The target is a DUF4404 family protein from Chloroflexota.

Target sequence: MNTPEFQTLLEQLRHELESADSIDDKGRELLQALDADIHALLERSEQASLSSTLSRLDAAIVHFEVEHPRLTAALSQLFASLSNAGI

Starting minibinder sequence: MSEEERRREEERHRRIRKRMAELRARLRREAKRRGIEAVFIPNYEDGEYEIGMILLPGVSPEEAEELERLREEANRELAAAVAAEEQ

The predicted pose of the binder on its target:
């Protein structure tokens, strides 16, 4: 896995979260669960699953895509990076 | 640009994102109906809207090409929606 590339994308995601006007409780829960999933994937935990992580990422994109385009763009880039890494 | 013009431009982009979400949902339903594990992601680059596709492991070349044709068709519909909003 290319750690510097993921760290850059994670930093972009966190920046967009800090810049977002408002995020409801469901959105926050989705992002918190996703952060945990990515952390587990990077540590190669037995709890890590690419399939479940991609499912949560898709759910987050569905939640944010109309009203939060910049956050959605960051999530989409993260999705593509995870897929390209072959995790 | 006046405040009203900015609001109208944002509303156009929001309508385009709504259309993209509808097309992405249609693609998800088609992939599911065919038993093909794929995720469709929104891309926003340089003011251009495109639906991308990420195939999970195990998808055959024939299945991938089938979904690619559907994705291309959806992107043509998306481009038409973008053009309609620019009038």
């Amino acid at each position: 896995m290319n750690t510097p590339e993921f760290q850059t994308l994670l930093e972009q995601l966190r920046h967009e979260l800090e810049s977002a006007d408002s995020i409801d409780d469901k959105g926050r829960e989705l992002l918190q669960a996703l952060d945990a999933d990515i952390h587990a994937l990077l540590e190669r935990s037995e709890q890590a699953s690419l399939s479940s992580t991609l499912s949560r990422l898709d759910a987050a994109i569905v939640h944010f895509e109309v009203e939060h385009p910049r956050l959605t763009a960051a999530l989409s880039q993260l999705f593509a990076s995870l897929s390209n890494a072959g995790i | 640009m006046s405040e009203e013009e900015r609001r109208r431009e944002e509303e156009r982009h929001r309508r385009i994102r709504k259309r993209m979400a509808e097309l992405r949902a249609r693609l998800r339903r088609e992939a599911k109906r065919r038993g093909i594990e794929a995720v469709f992601i929104p891309n926003y680059e340089d003011g251009e809207y495109e639906i991308g596709m990420i195939l999970l492991p195990g998808v055959s070349p024939e299945e991938a090409e089938e979904l690619e044709r559907l994705r291309e068709e959806a992107n043509r519909e998306l481009a038409a929606a973008v053009a309609a909003e620019e009038q």

All structures here are computed, and the effect of each mutation is inferred from a prediction of the interface rather than measured.

## Round 1: R17H and Y44M

R17, on the binder's first helix, hydrogen-bonds to the backbone of target V66 and rests against V66 and P69. Y44, on the first strand, hydrogen-bonds to the backbone of target E65 and lies against P69 and T72.

Together, R17H and Y44M are predicted to weaken binding sharply, and the starting sequence remains the working design. The variant finds no reliable placement on the target. Losing both hydrogen bonds to one stretch of backbone may be responsible, but the mutations cannot be judged separately.

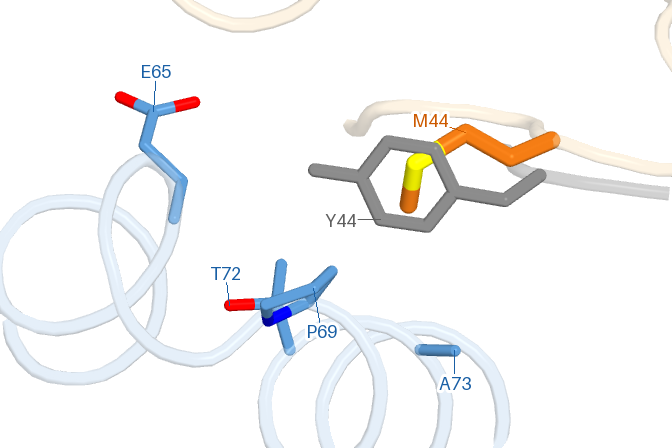
Y44M beside target E65, P69, T72 and A73, with the old side chain in gray, the new one in orange and target residues in blue. Only one of the repeated predictions is pictured each time, with dashes for its possible hydrogen bonds; the text counts only contacts that most of the models share.

## Round 2: A21V and R24F

Further along the binder's helix, A21 sits against target E65, and R24 forms salt bridges with D58 and E65.

Predicted binding is far weaker with A21V and R24F, so both are dropped. The model cannot settle on a complex. Phenylalanine offers no charge to the acidic target residues, and branched valine may crowd the space that alanine fits.

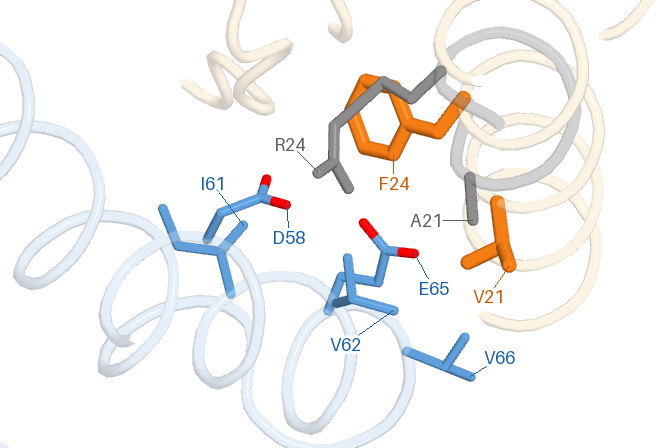
R24F and A21V near target D58, I61, V62 and E65.

## Round 3: R14E and I41V

R14E reverses the charge of a binder helix residue that touches target V66 and forms a salt bridge with E67. I41V shortens a strand residue that only grazes target S76 and F79.

The pair is predicted to weaken binding and is set aside. Binder V41 now meets target F79 and E14 still touches V66, but E14 also brings its negative charge close to E67. Trading attraction for repulsion is the likeliest cost.

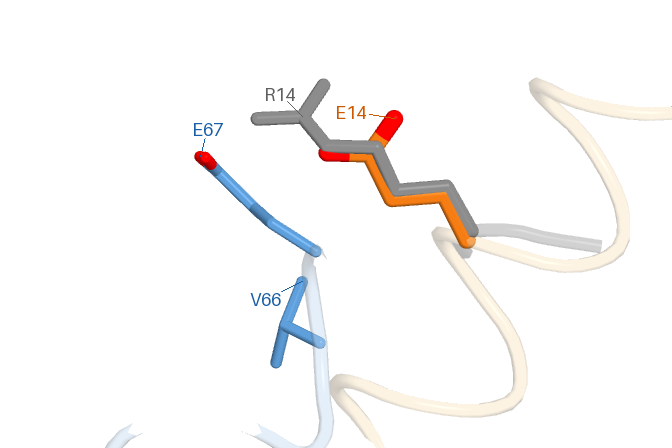
R14E beside target V66 and E67.

## Round 4: R14S and L56Y

R14S puts a small, neutral side chain in place of the binder arginine paired with target E67. L56Y enlarges a binder loop residue that just brushes target L54.

The model predicts weaker binding, and neither mutation is kept. Binder S14 hardly reaches target V66, while Y56 gets no better hold on target L54. Since serine brings no repulsion, the loss of the arginine's contacts may itself matter in this design.

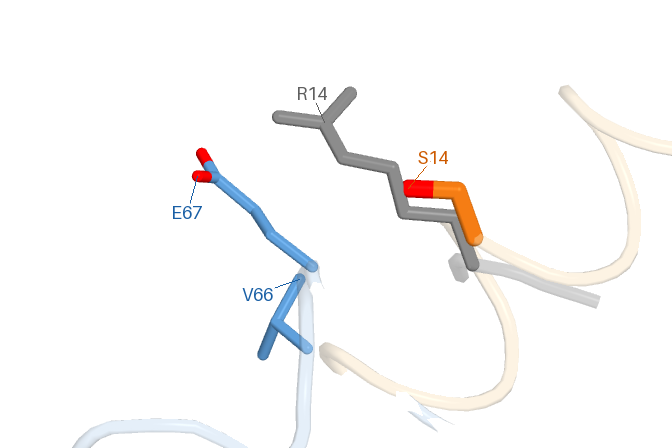
R14S beside target V66 and E67.

## Round 5: A21S, R24I and P42A

A21S and R24I alter the binder residues facing target E65 and D58. P42A replaces a strand proline that lies against target I61 and makes a backbone hydrogen bond to S76.

A large loss of binding is predicted, leaving the working design unchanged. No dependable pose emerges. Isoleucine cannot form the arginine's salt bridges, and alanine lacks the ring that restrains proline's backbone, so either could contribute.

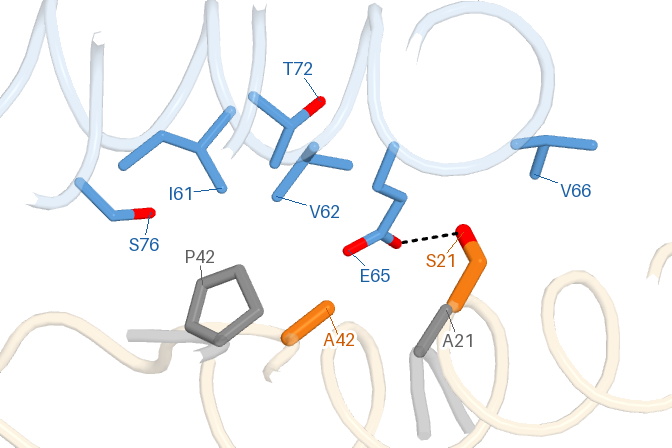
P42A and A21S near target I61, E65, T72 and S76.

## Round 6: E37F and L56I

Both mutations fall in binder loops. E37 has no lasting contact with the target, and L56 only skims target L54.

E37F with L56I is predicted to strengthen binding, and this variant becomes the working design. Binder F37 settles against target S51 and L54, and I56 reaches L50. Elsewhere, binder R28 gains a salt bridge with target D58, and V39 shifts from target F79 to L54. Covering the target's exposed leucines with nonpolar side chains plausibly explains the gain, though the share of each mutation is unknown.

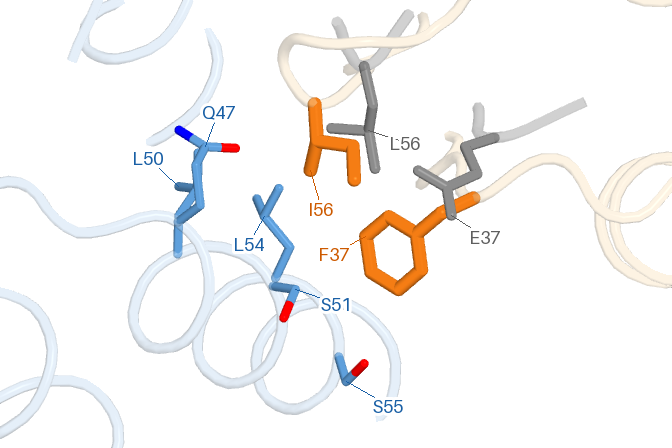
E37F and L56I near target L50, S51, L54 and S55.

## Round 7: R28W and I56Y

R28W replaces the binder helix residue now paired with target D58, and I56Y replaces the loop residue touching target L50.

These mutations are predicted to weaken binding greatly and are discarded. Binder W28 lies against target D58 without a salt bridge, Y56 makes only glancing contact with target L54, and F37 loses its hold on S51 and L54. The bulky rings appear to undo much of what the previous round gained.

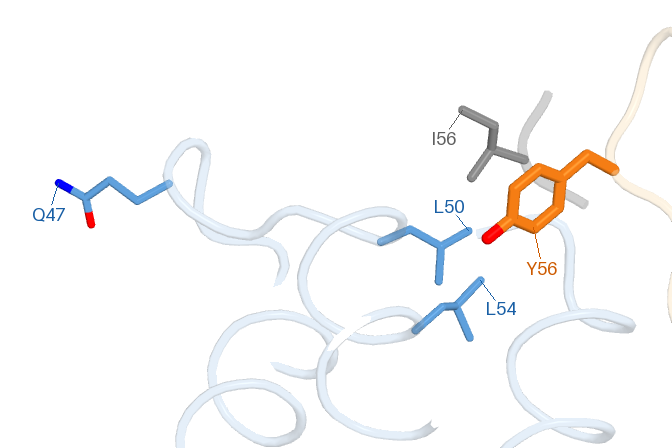
I56Y near target Q47, L50 and L54.

## Round 8: H13D, R17I and R28K

All three mutations lie on the binder's first helix. H13 makes no consistent target contact. R17 hydrogen-bonds to the backbone of target E65 and V66 and touches V66 and P69, while R28 pairs with D58.

Predicted binding strengthens, and all three are carried forward. Binder D13 stays clear of the target, I17 rests on target P69, and K28 keeps the salt bridge while also packing against D58. Isoleucine suits a nonpolar proline ring, and the arginine's hydrogen bonds seem dispensable here. Several neighboring contacts are lost too, however, so the contacts only partly explain the improvement.

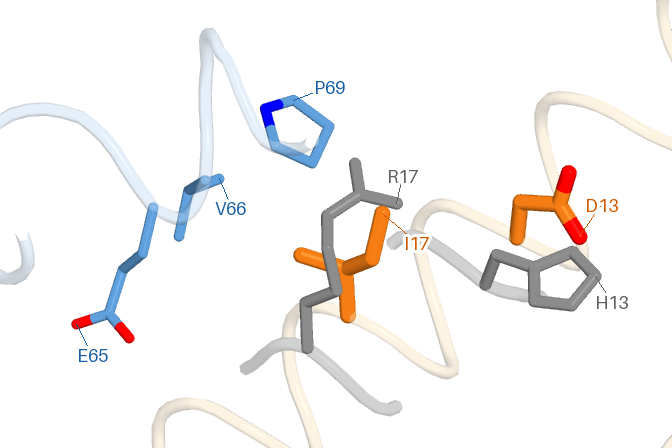
R17I and H13D, shown with target E65, V66 and P69.

## Round 9: R24Q and F37P

In the working design, binder R24 bridges target D58 and E65 and leans on I61, while F37 covers target S51 and L54.

R24Q and F37P are predicted to weaken binding severely, and neither is retained. The binder has no convincing position on the target. Glutamine is polar but uncharged, and proline removes the aromatic ring while constraining the loop, so two separate footholds are probably compromised.

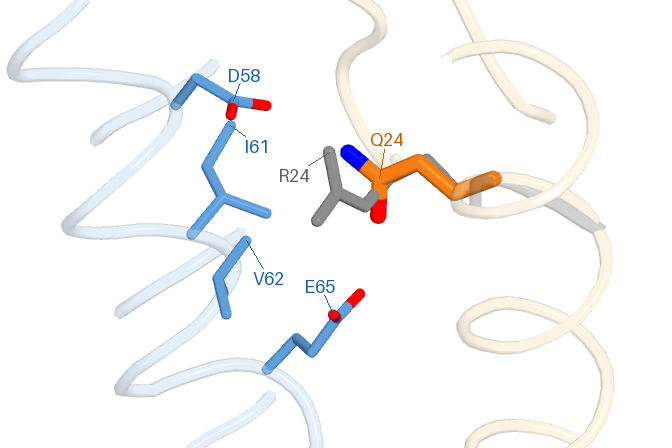
R24Q near target D58, I61 and E65, with the variant laid onto the earlier design's pose.

## Round 10: F37E, P42L and E45V

F37E returns the binder residue over target S51 and L54 to its original identity. On the strand, P42L replaces the proline against target I61 and T72, and E45V changes a residue that scarcely touches Q77.

The prediction is much weaker binding, so the working design stands. The complex can no longer be placed with confidence. The starting binder docked with E37, which suggests that the reversion is not the whole cause and that leucine may fit poorly at position 42.

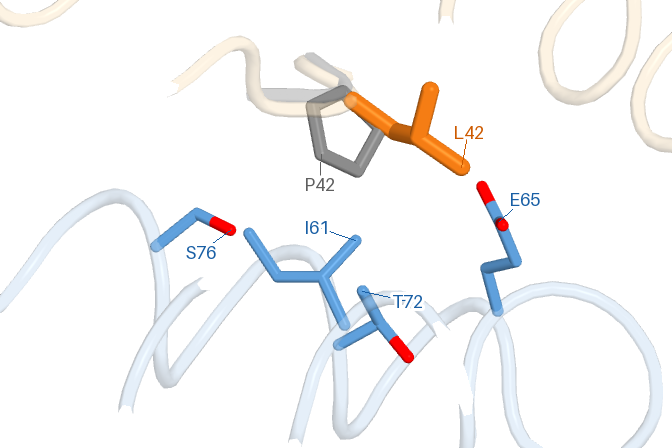
P42L near target I61, T72 and S76, with the variant laid onto the earlier design's pose.

## Round 11: F37Y, F40M and E45N

F37Y adds a hydroxyl to the binder ring on target S51 and L54. F40M and E45N change strand residues that only brush target I61 and Q77, respectively.

This set is predicted to weaken binding and is not adopted. Binder Y37 merely grazes target S51 and S55, M40 remains marginal, and N45 has no stable contact. The clearest loss is the packing on target L54, perhaps because the polar hydroxyl makes the ring sit differently.

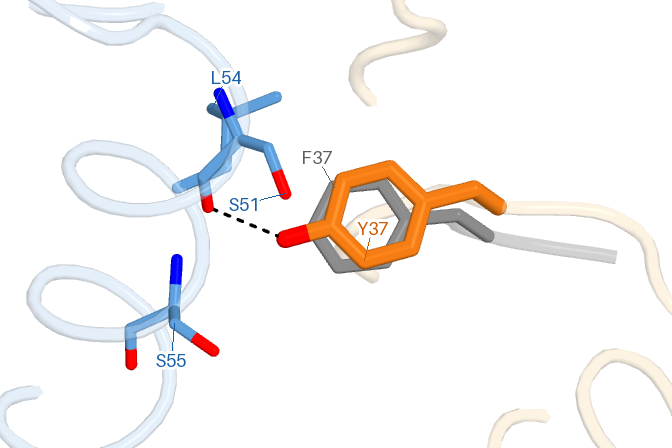
F37Y beside target S51, L54 and S55.

## Round 12: K18R and I56V

Binder K18 lightly touches target V66, and I56 now rests against target S51. K18R preserves the charge, while I56V trims one carbon.

Predicted binding is essentially unchanged, and the working design keeps K18 and I56. Binder R18 and V56 make the same contacts as their predecessors, so these positions seem to tolerate close chemical relatives.

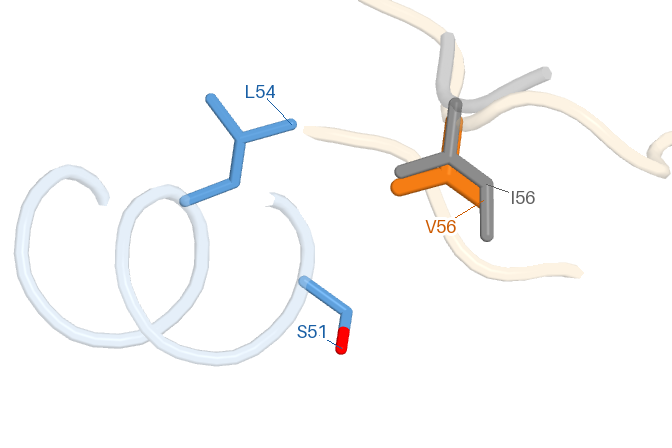
I56V beside target S51 and L54.

## Round 13: R24P and F37I

R24P puts proline in the binder helix where arginine meets target D58, I61 and E65. F37I places a branched aliphatic side chain at the position facing target S51 and L54.

Binding is predicted to weaken drastically, and both mutations are left behind. No trustworthy pose remains. Proline removes the salt bridges and tends to break helices, which could mask whatever isoleucine does in the loop.

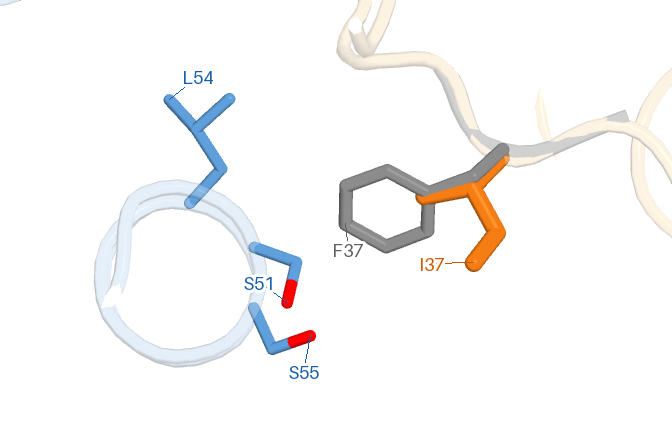
F37I near target S51, L54 and S55, with the variant laid onto the earlier design's pose.

## Round 14: P42H and I54A

P42H changes the binder proline against target I61 and T72. I54A shortens a residue on the binder's second strand that contacts target L54, F79 and A80.

A steep fall in binding is predicted, and the variant is dropped. Its placement is too uncertain to read contacts from. Alanine probably leaves the target's hydrophobic patch poorly covered, while histidine is larger and more polar than the proline it replaces.

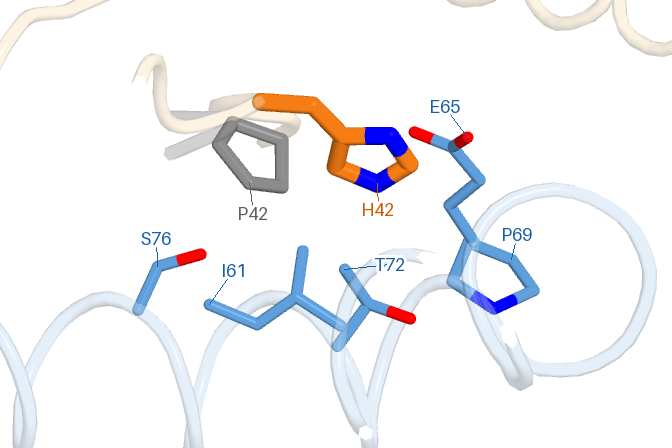
P42H near target I61, T72 and S76.

## Round 15: N43Q and Y44M

On the binder's first strand, N43 only skims target Q77, and Y44 now lies against target P69 and A73.

N43Q with Y44M is predicted to strengthen binding, giving a new working design. Binder Q43 makes no steady contact, while M44 keeps target P69 and A73 and adds R70. Flexible methionine may follow this surface better than a rigid ring, although Q43 could help indirectly.

Y44M also appeared in round 1, with the opposite result. There it accompanied R17H and removed a hydrogen bond that tyrosine has since lost anyway, so a mutation's value may depend on its companions and background.

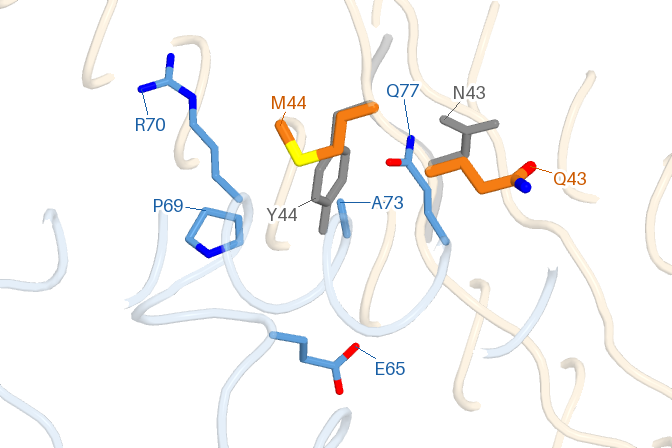
Y44M and N43Q near target P69, R70, A73 and Q77.

## Round 16: I41H and P42L

These mutations change adjacent binder strand residues. I41 now sits against target I61 and S76, and P42 against I61 and T72.

I41H and P42L are predicted to weaken binding markedly, and neither is kept. The model finds no well-defined complex. A polar histidine and a bulkier leucine likely disturb the strand's close fit over target I61.

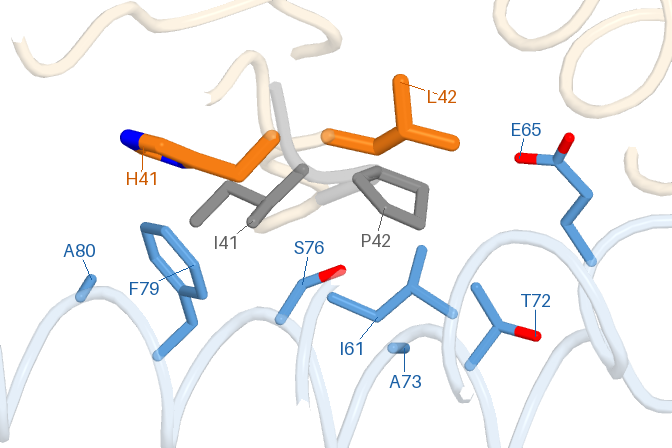
I41H and P42L near target I61, T72, S76 and F79.

## Round 17: R24D, F37L and M44D

R24D reverses the binder charge facing target D58 and E65. F37L changes the residue on target S51 and L54, and M44D the one on P69, R70 and A73.

Far weaker binding is predicted, so the working design stays as it is. The variant has no credible pose. Aspartate at binder position 24 should repel the target's acidic pair, and at 44 it gives up nonpolar packing. Leucine's own effect cannot be separated from these.

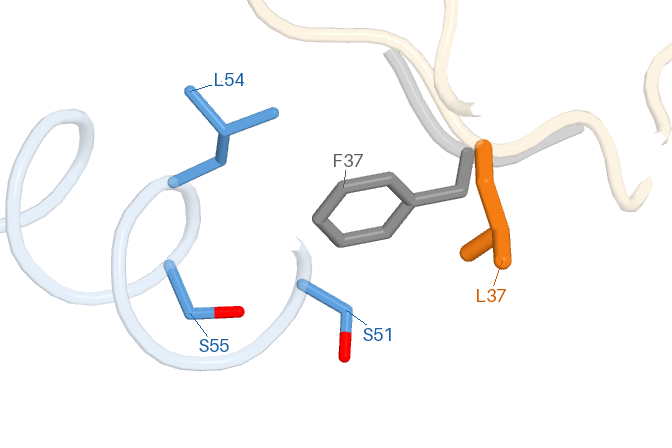
F37L near target S51, L54 and S55, with the variant laid onto the earlier design's pose.

## Round 18: E45H and I54L

E45H changes a binder residue that hardly touches target Q77. I54L swaps the binder isoleucine on target L54, F79 and A80 for its isomer.

The pair leaves predicted binding about the same and is not carried forward. Binder H45 has no consistent contact, and the new leucine touches the same target residues as before. Hydrophobic bulk seems to matter more here than exact branching.

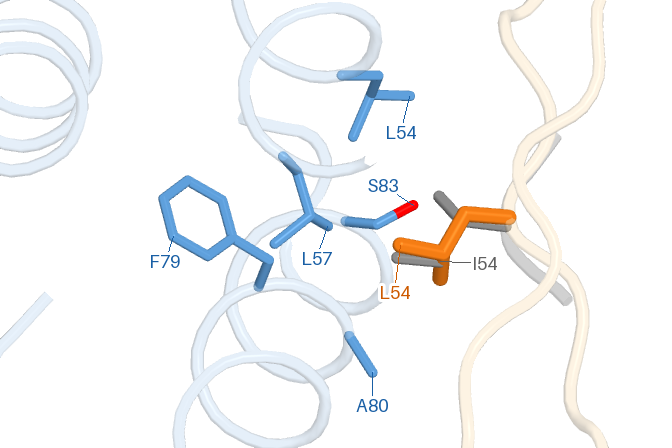
I54L near target L54, F79 and A80.

## What the target wants from a binder

The best design comes from round 15 and carries H13D, R17I, R28K, E37F, N43Q, Y44M and L56I. It has a confidently modelled interface and is predicted to bind much more strongly than the starting design.

Final sequence: MSEEERRREEERDRRIIKRMAELRARLKREAKRRGIFAVFIPQMEDGEYEIGMILIPGVSPEEAEELERLREEANRELAAAVAAEEQ

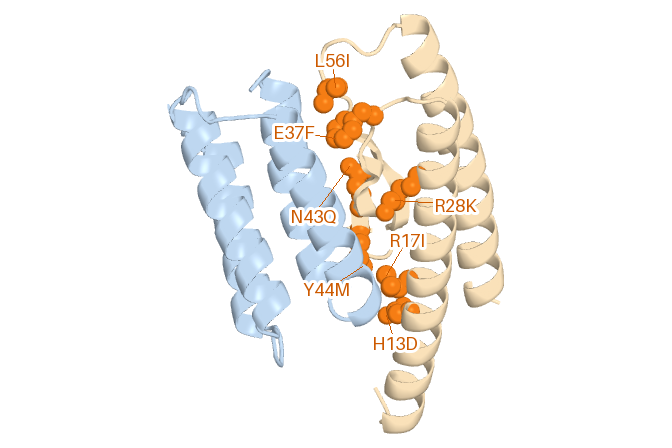
The final complex, with the target in pale blue, the binder in pale orange and side chains that differ from the start as orange spheres.

Most rounds change several positions that could matter, so preferences at single positions are inferences. On the target's helical surface, the predictions favor positive charge opposite D58 and E65, supplied by binder R24 and by lysine or arginine at 28. Every variant replacing R24 loses its pose, as does every variant replacing binder P42, which lies with I41 against target I61.

Around this center, the predictions favor nonpolar side chains. Target S51 and L54 are met by phenylalanine at binder position 37, supported by V39 and by isoleucine or valine at 56. The patch of target L54, F79 and A80 accepts isoleucine or leucine at binder position 54. Near target P69, the favored design has isoleucine at 17 and methionine at 44, with a small alanine at 21 against target E65.

The predictions argue against placing acidic residues opposite the target's acidic ones, removing the salt bridges to D58 and E65, replacing binder P42, shrinking binder position 54 to alanine, or putting tyrosine at loop positions 37 and 56.